# Designing a minibinder against ribosomal RNA large subunit methyltransferase H

A tyrosine near the end of the chain marks one edge of this site on bacterial ribosomal RNA large subunit methyltransferase H. Beside it lie helices and loops that mix leucine-rich surface with charged and polar groups.

Target sequence: MKEFHLITVGKLKDKHLEAIEADYLKRIKNPKLILHEVKASADHPETEAKNVIKKVETLSSDSKMILLTEFGTEYDSQKFSRWLSTEIQNHCLIFVVCGAQGPSSALKEKAHFQLSLSALTLPHKLARILLVEQLYRAQTIREGHPYHN

Starting binder, 76 residues: QHLHFKNFEEFLEYKKKNGYLRGHHYLFRALIALLMYKMLFANFDEESEEEAYKALAEFHKEPRKEEEEEEAAQQQ

Predicted structure:
């Protein structure tokens, strides 16, 4: 069984959002989602990219980096669940959510896949919350849990 | 005229009462409601943001509880 990892640049800095995120992280079990916070470097996006890439390499030498971007591939919930089920069989998956500055070109070039949660531009804190909810939803679809219904 | 909103909590309650937040994508709809609310209030400050996130967290607890009760009932 491969692992899920989520790398975020910076902290939520809000106890209410942290509570929502923690609740979803607790519910994601098959596989478990492991959160990693990388230090924000707002003035130096290439330094942020370098730190994210280092973290990816530390976690696994055989991984698939999935970068959340505004213009990445969009899936409905059923397609996302099927895509995720296939990918976890073949790869260690590492999701990356950038900070307020958004992803650098270096991250975009390094990423194996670019995923979009919505055609709407989402603030990075809300995009982070929505991602963990969507990963939980994909699990419930895979398991037949009524959460998705 | 009494249809205005002091804060996001009131706006979210209005959306909830009108059935806007029903269904399986309730958290996504609540997040969209927050974005719409922020656009309606150009001066959305840090204190208003924290209050909105609190209301969102309280709403998150409600739908999860209802789902658990429905799931338990279906399995009996």
């Amino acid at each position: 069984m491969k692992e899920f990892h989520l790398i975020t640049v910076g902290k939520l800095k809000d106890k209410h959002l942290e509570a929502i995120e923690a609740d979803y992280l607790k519910r994601i079990k098959n596989p478990k989602l492991i959160l990693h916070e990388v230090k924000a470097s707002a003035d130096h996006p290439e330094t942020e990219a370098k730190n994210v890439i280092k973290k990816v390499e530390t976690l696994s030498s055989d991984s698939k980096m999935i970068l959340l971007t505004e213009f990445g591939t969009e899936y409905d919930s059923q397609k996302f669940s099927r895509w995720l089920s296939t990918e976890i069989q073949n790869h260690c998956l590492i999701f990356v959510v950038c900070g307020a500055q958004g992803p650098s070109s270096a991250l975009k070039e390094k990423a194996h896949f670019q995923l979009s949660l919505s055609a709407l531009t989402l603030p990075h804190k809300l995009a982070r919350i929505l991602l963990v909810e969507q990963l939980y939803r994909a699990q419930t679809i895979r398991e037949g849990h009524p959460y998705h219904n | 005229q009494h249809l205005h909103f002091k804060n996001f909590e009131e706006f979210l309650e209005y959306k909830k009462k009108n059935g806007y937040l029903r269904g399986h994508h309730y958290l996504f709809r609540a997040l969209i409601a927050l974005l719409m609310y922020k656009m309606l209030f150009a001066n959305f400050d840090e204190e208003s943001e924290e209050e909105a996130y609190k209301a969102l967290a309280e709403f998150h607890k409600e739908p999860r509880k209802e789902e658990e009760e429905e799931e338990a009932a279906q399995q009996q």

All structures and binding effects here were computed, and only experiments could confirm them.

Initially, the binder's second helix lay against target Leu126, Leu130 and Pro123, while its third covered target His16, Leu17 and Ile20. Binder His24, in a loop, hydrogen-bonded to target Arg137 and His148. Each round mutated the parent sequence, meaning the best binder so far, and was compared with it.

## Round 1

Mutating glutamate 50 to aspartate and arginine 64 to asparagine sent computed binding far down. Glu50, in the third helix, had only grazed target Asp14 and His16, and Arg64, in the following loop, had sat near the like-charged target Arg27. The variant had no reliable pose, which those marginal contacts did not explain.

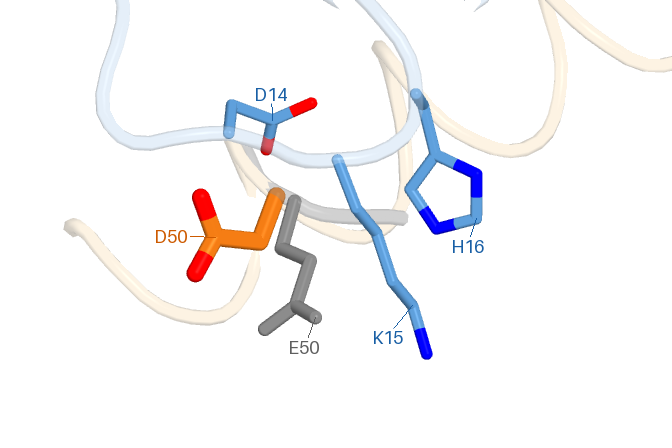
Glutamate 50 to aspartate, overlaid on the parent's pose near target Asp14, Lys15 and His16, with the old side chain gray, the new orange and target residues blue. In every panel, a dashed line is a polar contact in that particular model; some don't hold up in repeat predictions, and the text doesn't count them.

## Round 2

With histidine 25 to arginine and leucine 56 to valine, predicted affinity was lower. Loop residue His25 had rested against target Arg137, where arginine now brought two positive charges together. In the third helix, the shorter Val56 almost lost touch with target Ile20. Either change could have outweighed a new contact between binder Leu31 and target Ile129.

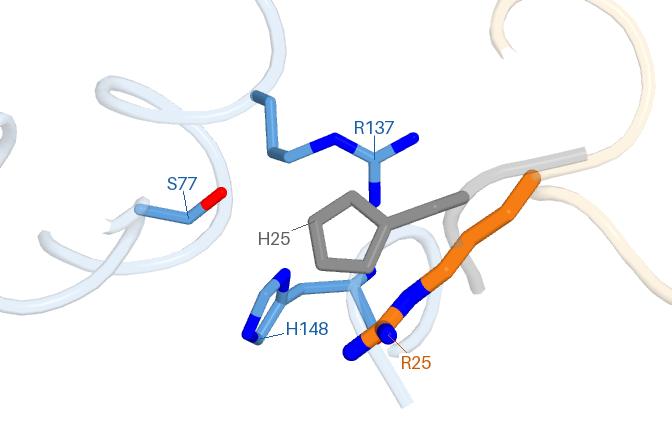
Histidine 25 to arginine, with target Ser77, Arg137 and His148.

## Round 3

Glycine 23 to leucine scored far below the parent sequence, and the complex could not be placed with confidence. This loop glycine had no lasting target contact. It may have allowed a backbone turn that leucine adopts poorly.

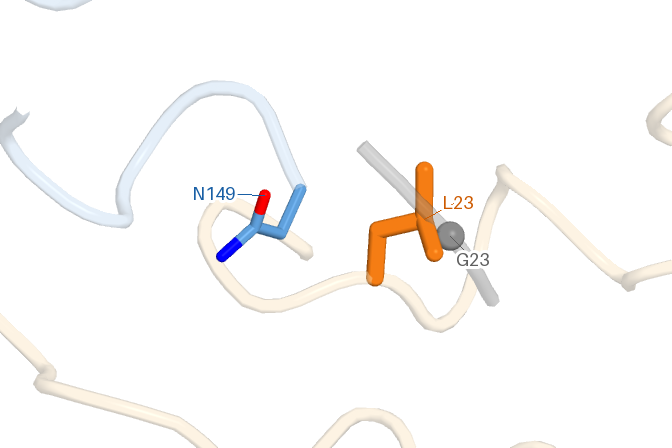
Glycine 23 to leucine, near target Asn149.

## Round 4

Pairing phenylalanine 28 to lysine with alanine 57 to tyrosine raised computed binding, and both were carried forward. In the second helix, Lys28 kept the phenylalanine's contact with target Leu130 and added a hydrogen bond to the backbone of target Leu117. Lysine can do both because its charged tip sits on a long hydrocarbon stem.

In the third helix, Tyr57 reached target Ala19 as well as His16 and Ile20. Binder Lys61 gained a salt bridge with target Asp23, while binder His24 left target Asn149. Neither mutation could be credited alone.

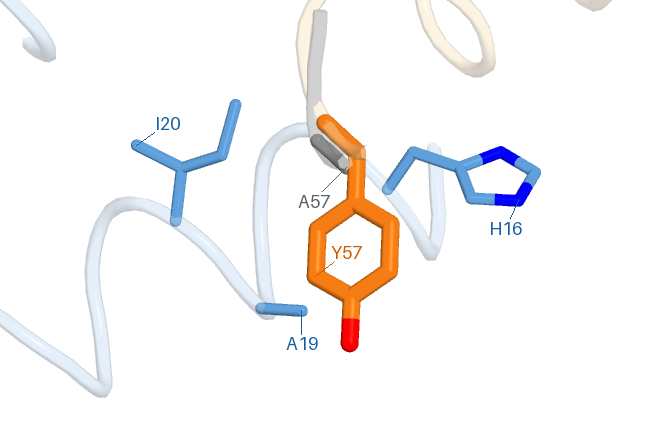
Alanine 57 to tyrosine, with target His16, Ala19 and Ile20.

## Round 5

Leucine 35 to valine scored above the parent sequence and was retained. This second-helix position moved its contact from target Pro123 to Leu120. Binder Lys28 gained a salt bridge with target Glu74 and contact with Ser118, and binder Leu31 reached target Leu126. The smaller side chain may have let the helix settle more snugly.

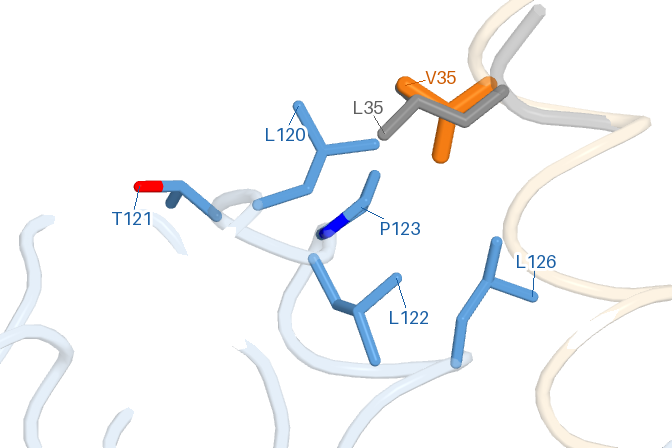
Leucine 35 to valine, with target Leu120, Pro123 and Leu126.

## Round 6

After tyrosine 26 to methionine and arginine 64 to glutamine, computed binding went down. By now Tyr26, in the second helix, hydrogen-bonded to target Tyr24 and Tyr147 and leaned on the latter. Methionine, lacking both ring and hydroxyl, held no stable contact, and binder Lys28 slipped off target Ser118. Gln64 merely brushed target Arg27, making the missing tyrosine the likelier cause.

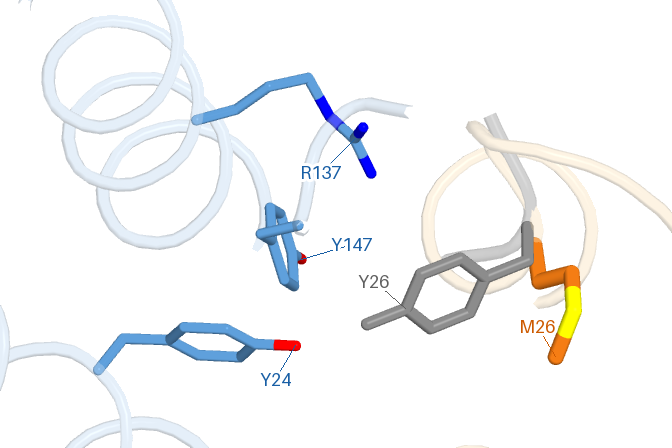
Tyrosine 26 to methionine, with target Tyr24, Arg137 and Tyr147.

## Round 7

Glycine 23 to leucine, tried on the updated parent sequence, again scored far below it. No dependable pose emerged. Since the glycine still had no persistent target contact, a role in shaping the loop remained plausible.

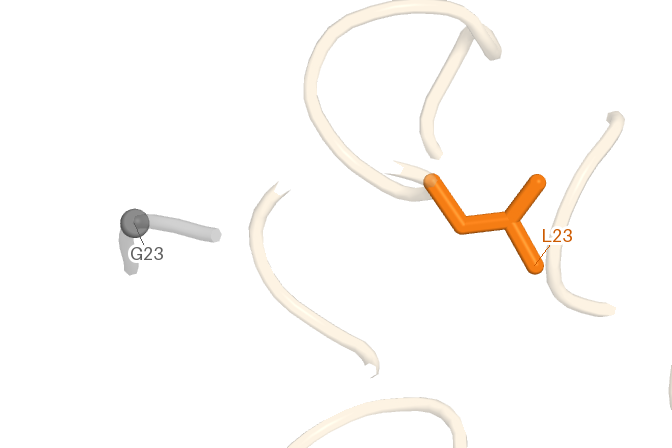
Glycine 23 to leucine, overlaid on the parent's pose, with no target residue close enough to draw.

## Round 8

Predicted affinity was much lower with tyrosine 26 to phenylalanine, and the binding mode became uncertain. Only the hydroxyl had been removed, suggesting that its hydrogen bonds to target Tyr24 and Tyr147 helped position the binder. The contacts did not explain why methionine had cost less in round 6.

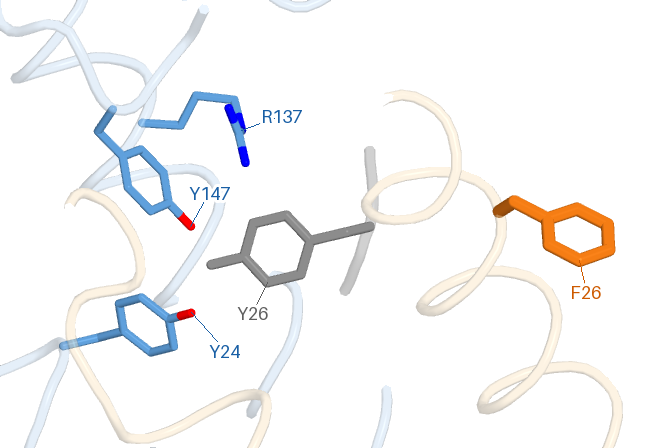
Tyrosine 26 to phenylalanine, overlaid on the parent's pose near target Tyr24, Arg137 and Tyr147.

## Round 9

Tyrosine 57 to serine lowered computed binding. Serine still touched target His16 and Ile20 but no longer reached Ala19, so it probably covered too little of that helix.

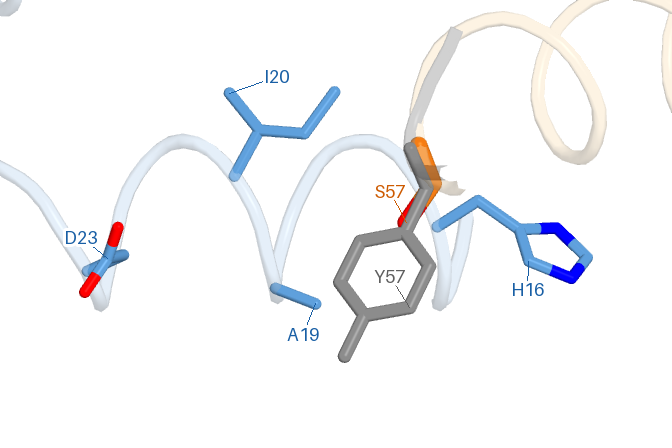
Tyrosine 57 to serine, with target His16, Ala19, Ile20 and Asp23.

## Round 10

Tyrosine 57 to phenylalanine also scored below the parent sequence. The ring still met target His16, Ala19 and Ile20, but binder Lys28 lost its links to target Glu74 and Ser118. Tyrosine's hydroxyl had no identified target partner, so a shift in overall seating was one possible explanation.

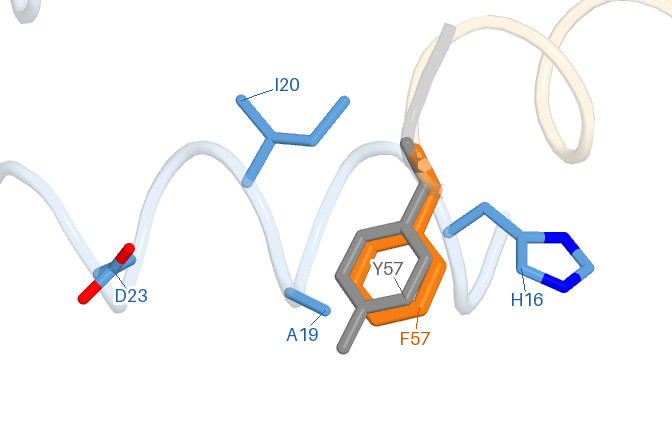
Tyrosine 57 to phenylalanine, with target His16, Ala19, Ile20 and Asp23.

## Round 11

Combining tyrosine 57 to methionine with glutamate 67 to glutamine made predicted affinity far lower and left no trustworthy pose. Glu67, in the fourth helix, had not engaged the target consistently. Losing the ring over target His16, Ala19 and Ile20 was the more obvious suspect, though it was not isolated.

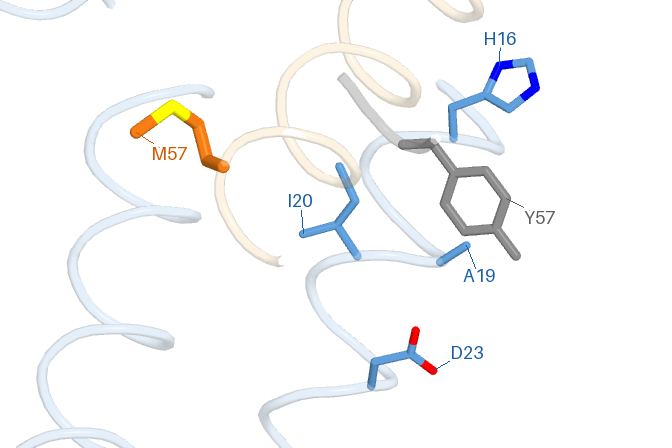
Tyrosine 57 to methionine, overlaid on the parent's pose near target His16, Ala19, Ile20 and Asp23.

## Round 12

Tyrosine 26 to phenylalanine together with tyrosine 57 to phenylalanine drove computed binding sharply down, with no settled pose. Each had been unfavorable alone, and removing the hydroxyl that bonded to target Tyr24 and Tyr147 had already produced a large drop in round 8.

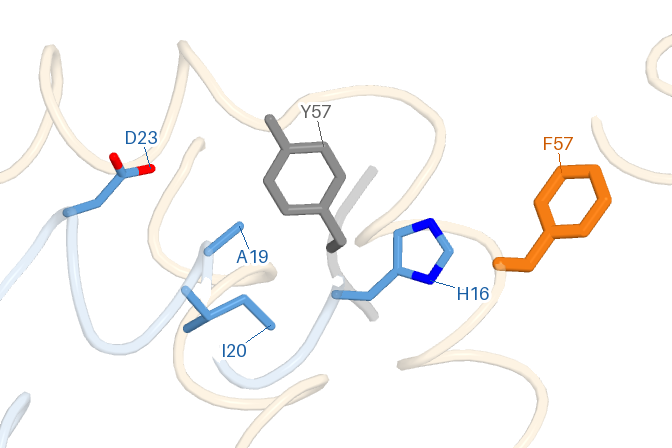
Tyrosine 57 to phenylalanine, overlaid on the parent's pose near target His16, Ala19, Ile20 and Asp23.

## Round 13

Lysine 28 to tyrosine scored far below the parent sequence and could not be docked convincingly. Lysine had linked target Glu74, the Leu117 backbone, Ser118 and Leu130. A neutral, rigid ring cannot form the salt bridge and probably could not reach all these partners.

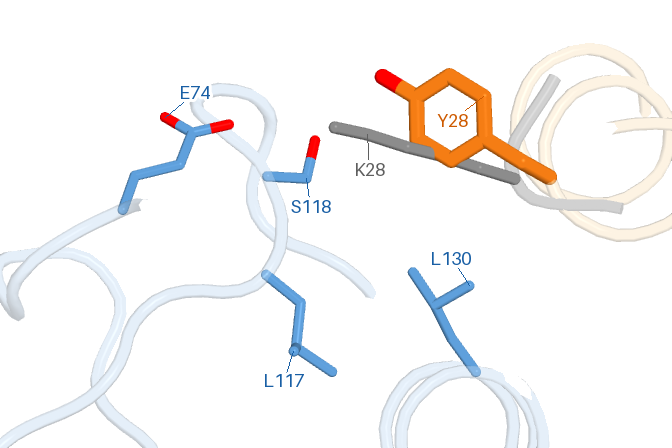
Lysine 28 to tyrosine, overlaid on the parent's pose near target Glu74, Leu117, Ser118 and Leu130.

## Round 14

With tyrosine 53 to tryptophan, computed binding fell steeply and the pose was unreliable. Tyr53, in the third helix, had nestled against target Asp14 and Leu17. The larger double ring may not have fitted there.

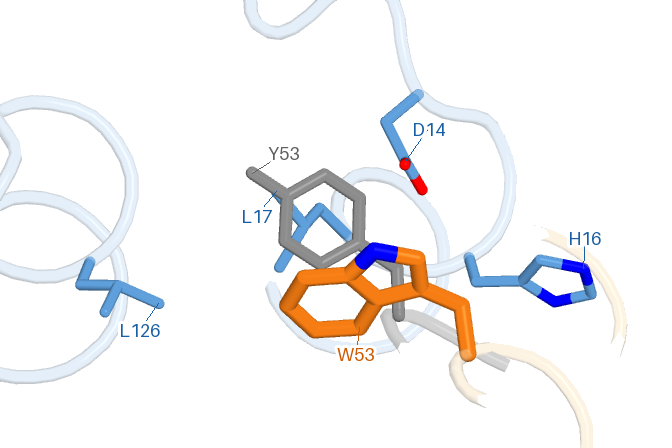
Tyrosine 53 to tryptophan, with target Asp14, His16, Leu17 and Leu126.

## Round 15

Valine 35 to isoleucine plus tyrosine 53 to tryptophan gave a much lower predicted affinity, again without a credible pose. Isoleucine added bulk where valine had met target Leu120, but tryptophan alone had done similar damage, so isoleucine's effect remained unknown.

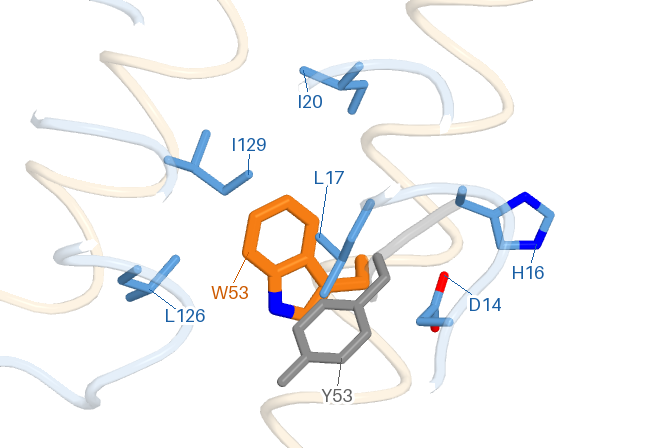
Tyrosine 53 to tryptophan, with target Asp14, His16, Leu17, Ile20, Leu126 and Ile129.

## Round 16

Histidine 25 to asparagine and isoleucine 32 to glutamate together scored above the parent sequence, and both were adopted. His25 had by then only skimmed target Ser77, whereas asparagine's amide hydrogen-bonded to target Gln134. In the second helix, Glu32 preserved isoleucine's contact with target Leu120 and added a hydrogen bond to Ser118.

Binder Tyr26 gave up its bond to target Tyr24 and its packing against Tyr147, though it still hydrogen-bonded to Tyr147. The two new bonds apparently outweighed these losses, but their shares were not separated.

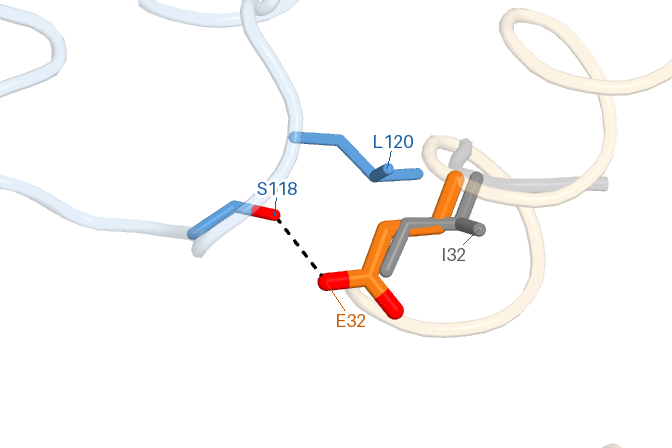
Isoleucine 32 to glutamate, with target Ser118 and Leu120.

## Round 17

Lysine 28 to phenylalanine and glutamate 32 to isoleucine, both returns to starting residues, sent computed binding far down. Contacts with target Leu130 and Leu120 survived, but the links to target Glu74, Leu117 and Ser118 vanished, as did the bond from binder Asn25 to target Gln134. Hydrophobic contact alone appeared insufficient here.

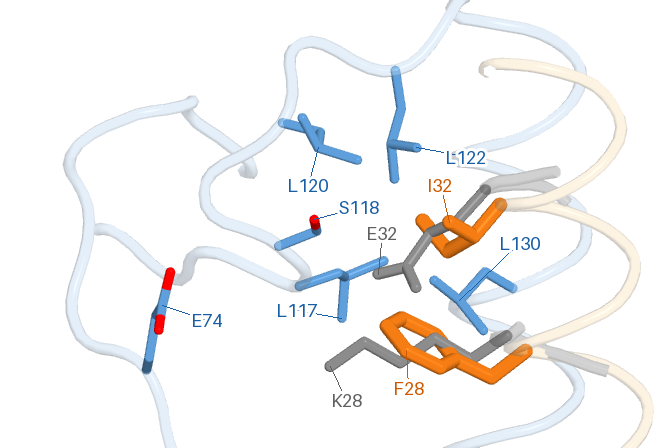
Lysine 28 to phenylalanine and glutamate 32 to isoleucine, with target Glu74, Leu117, Ser118, Leu120 and Leu130.

## The best design

The round 16 design was the best overall, with a confidently modelled interface and a predicted affinity far higher than the starting binder's. It carried five mutations, to Asn25, Lys28, Glu32, Val35 and Tyr57.

Final sequence: QHLHFKNFEEFLEYKKKNGYLRGHNYLKRALEALVMYKMLFANFDEESEEEAYKALYEFHKEPRKEEEEEEAAQQQ

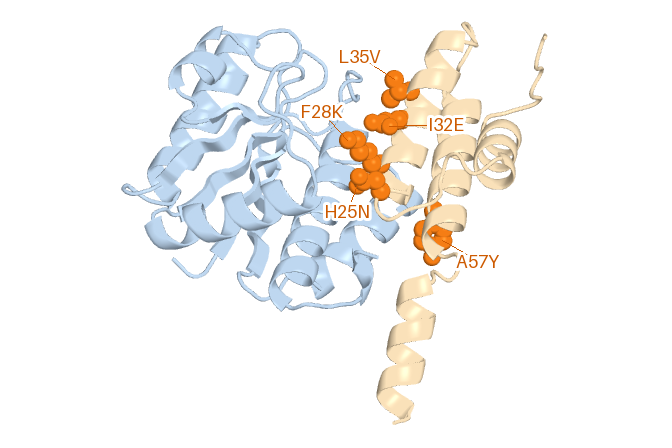
The final complex, with the target pale blue, the binder pale orange and mutated side chains as orange spheres.

## What this target wants

Along the binder's second helix, the predictions favored leucines at 27, 31 and 34, lying against target Tyr24, Leu126 and Leu130, and a compact valine at 35 against Leu120. Beside them, they favored side chains that both pack and make polar bonds: Lys28 toward target Glu74 and Leu117, and Glu32 toward Ser118. Binder His24, Asn25 and Tyr26 added hydrogen bonds to target Arg137, Gln134 and Tyr147, respectively.

On the third helix, the predictions favored tyrosines at 53 and 57 over the stretch from target Asp14 to Ile20. Binder His60 and Lys61, never mutated, supplied polar partners for target Asp23.

The predictions argued against leucine at binder position 23, aromatic rings at 28, tryptophan at 53, and the tested replacements for tyrosine at 26 and 57. Positive charge beside target Arg137 also looked worth avoiding, although it was tested only alongside another mutation.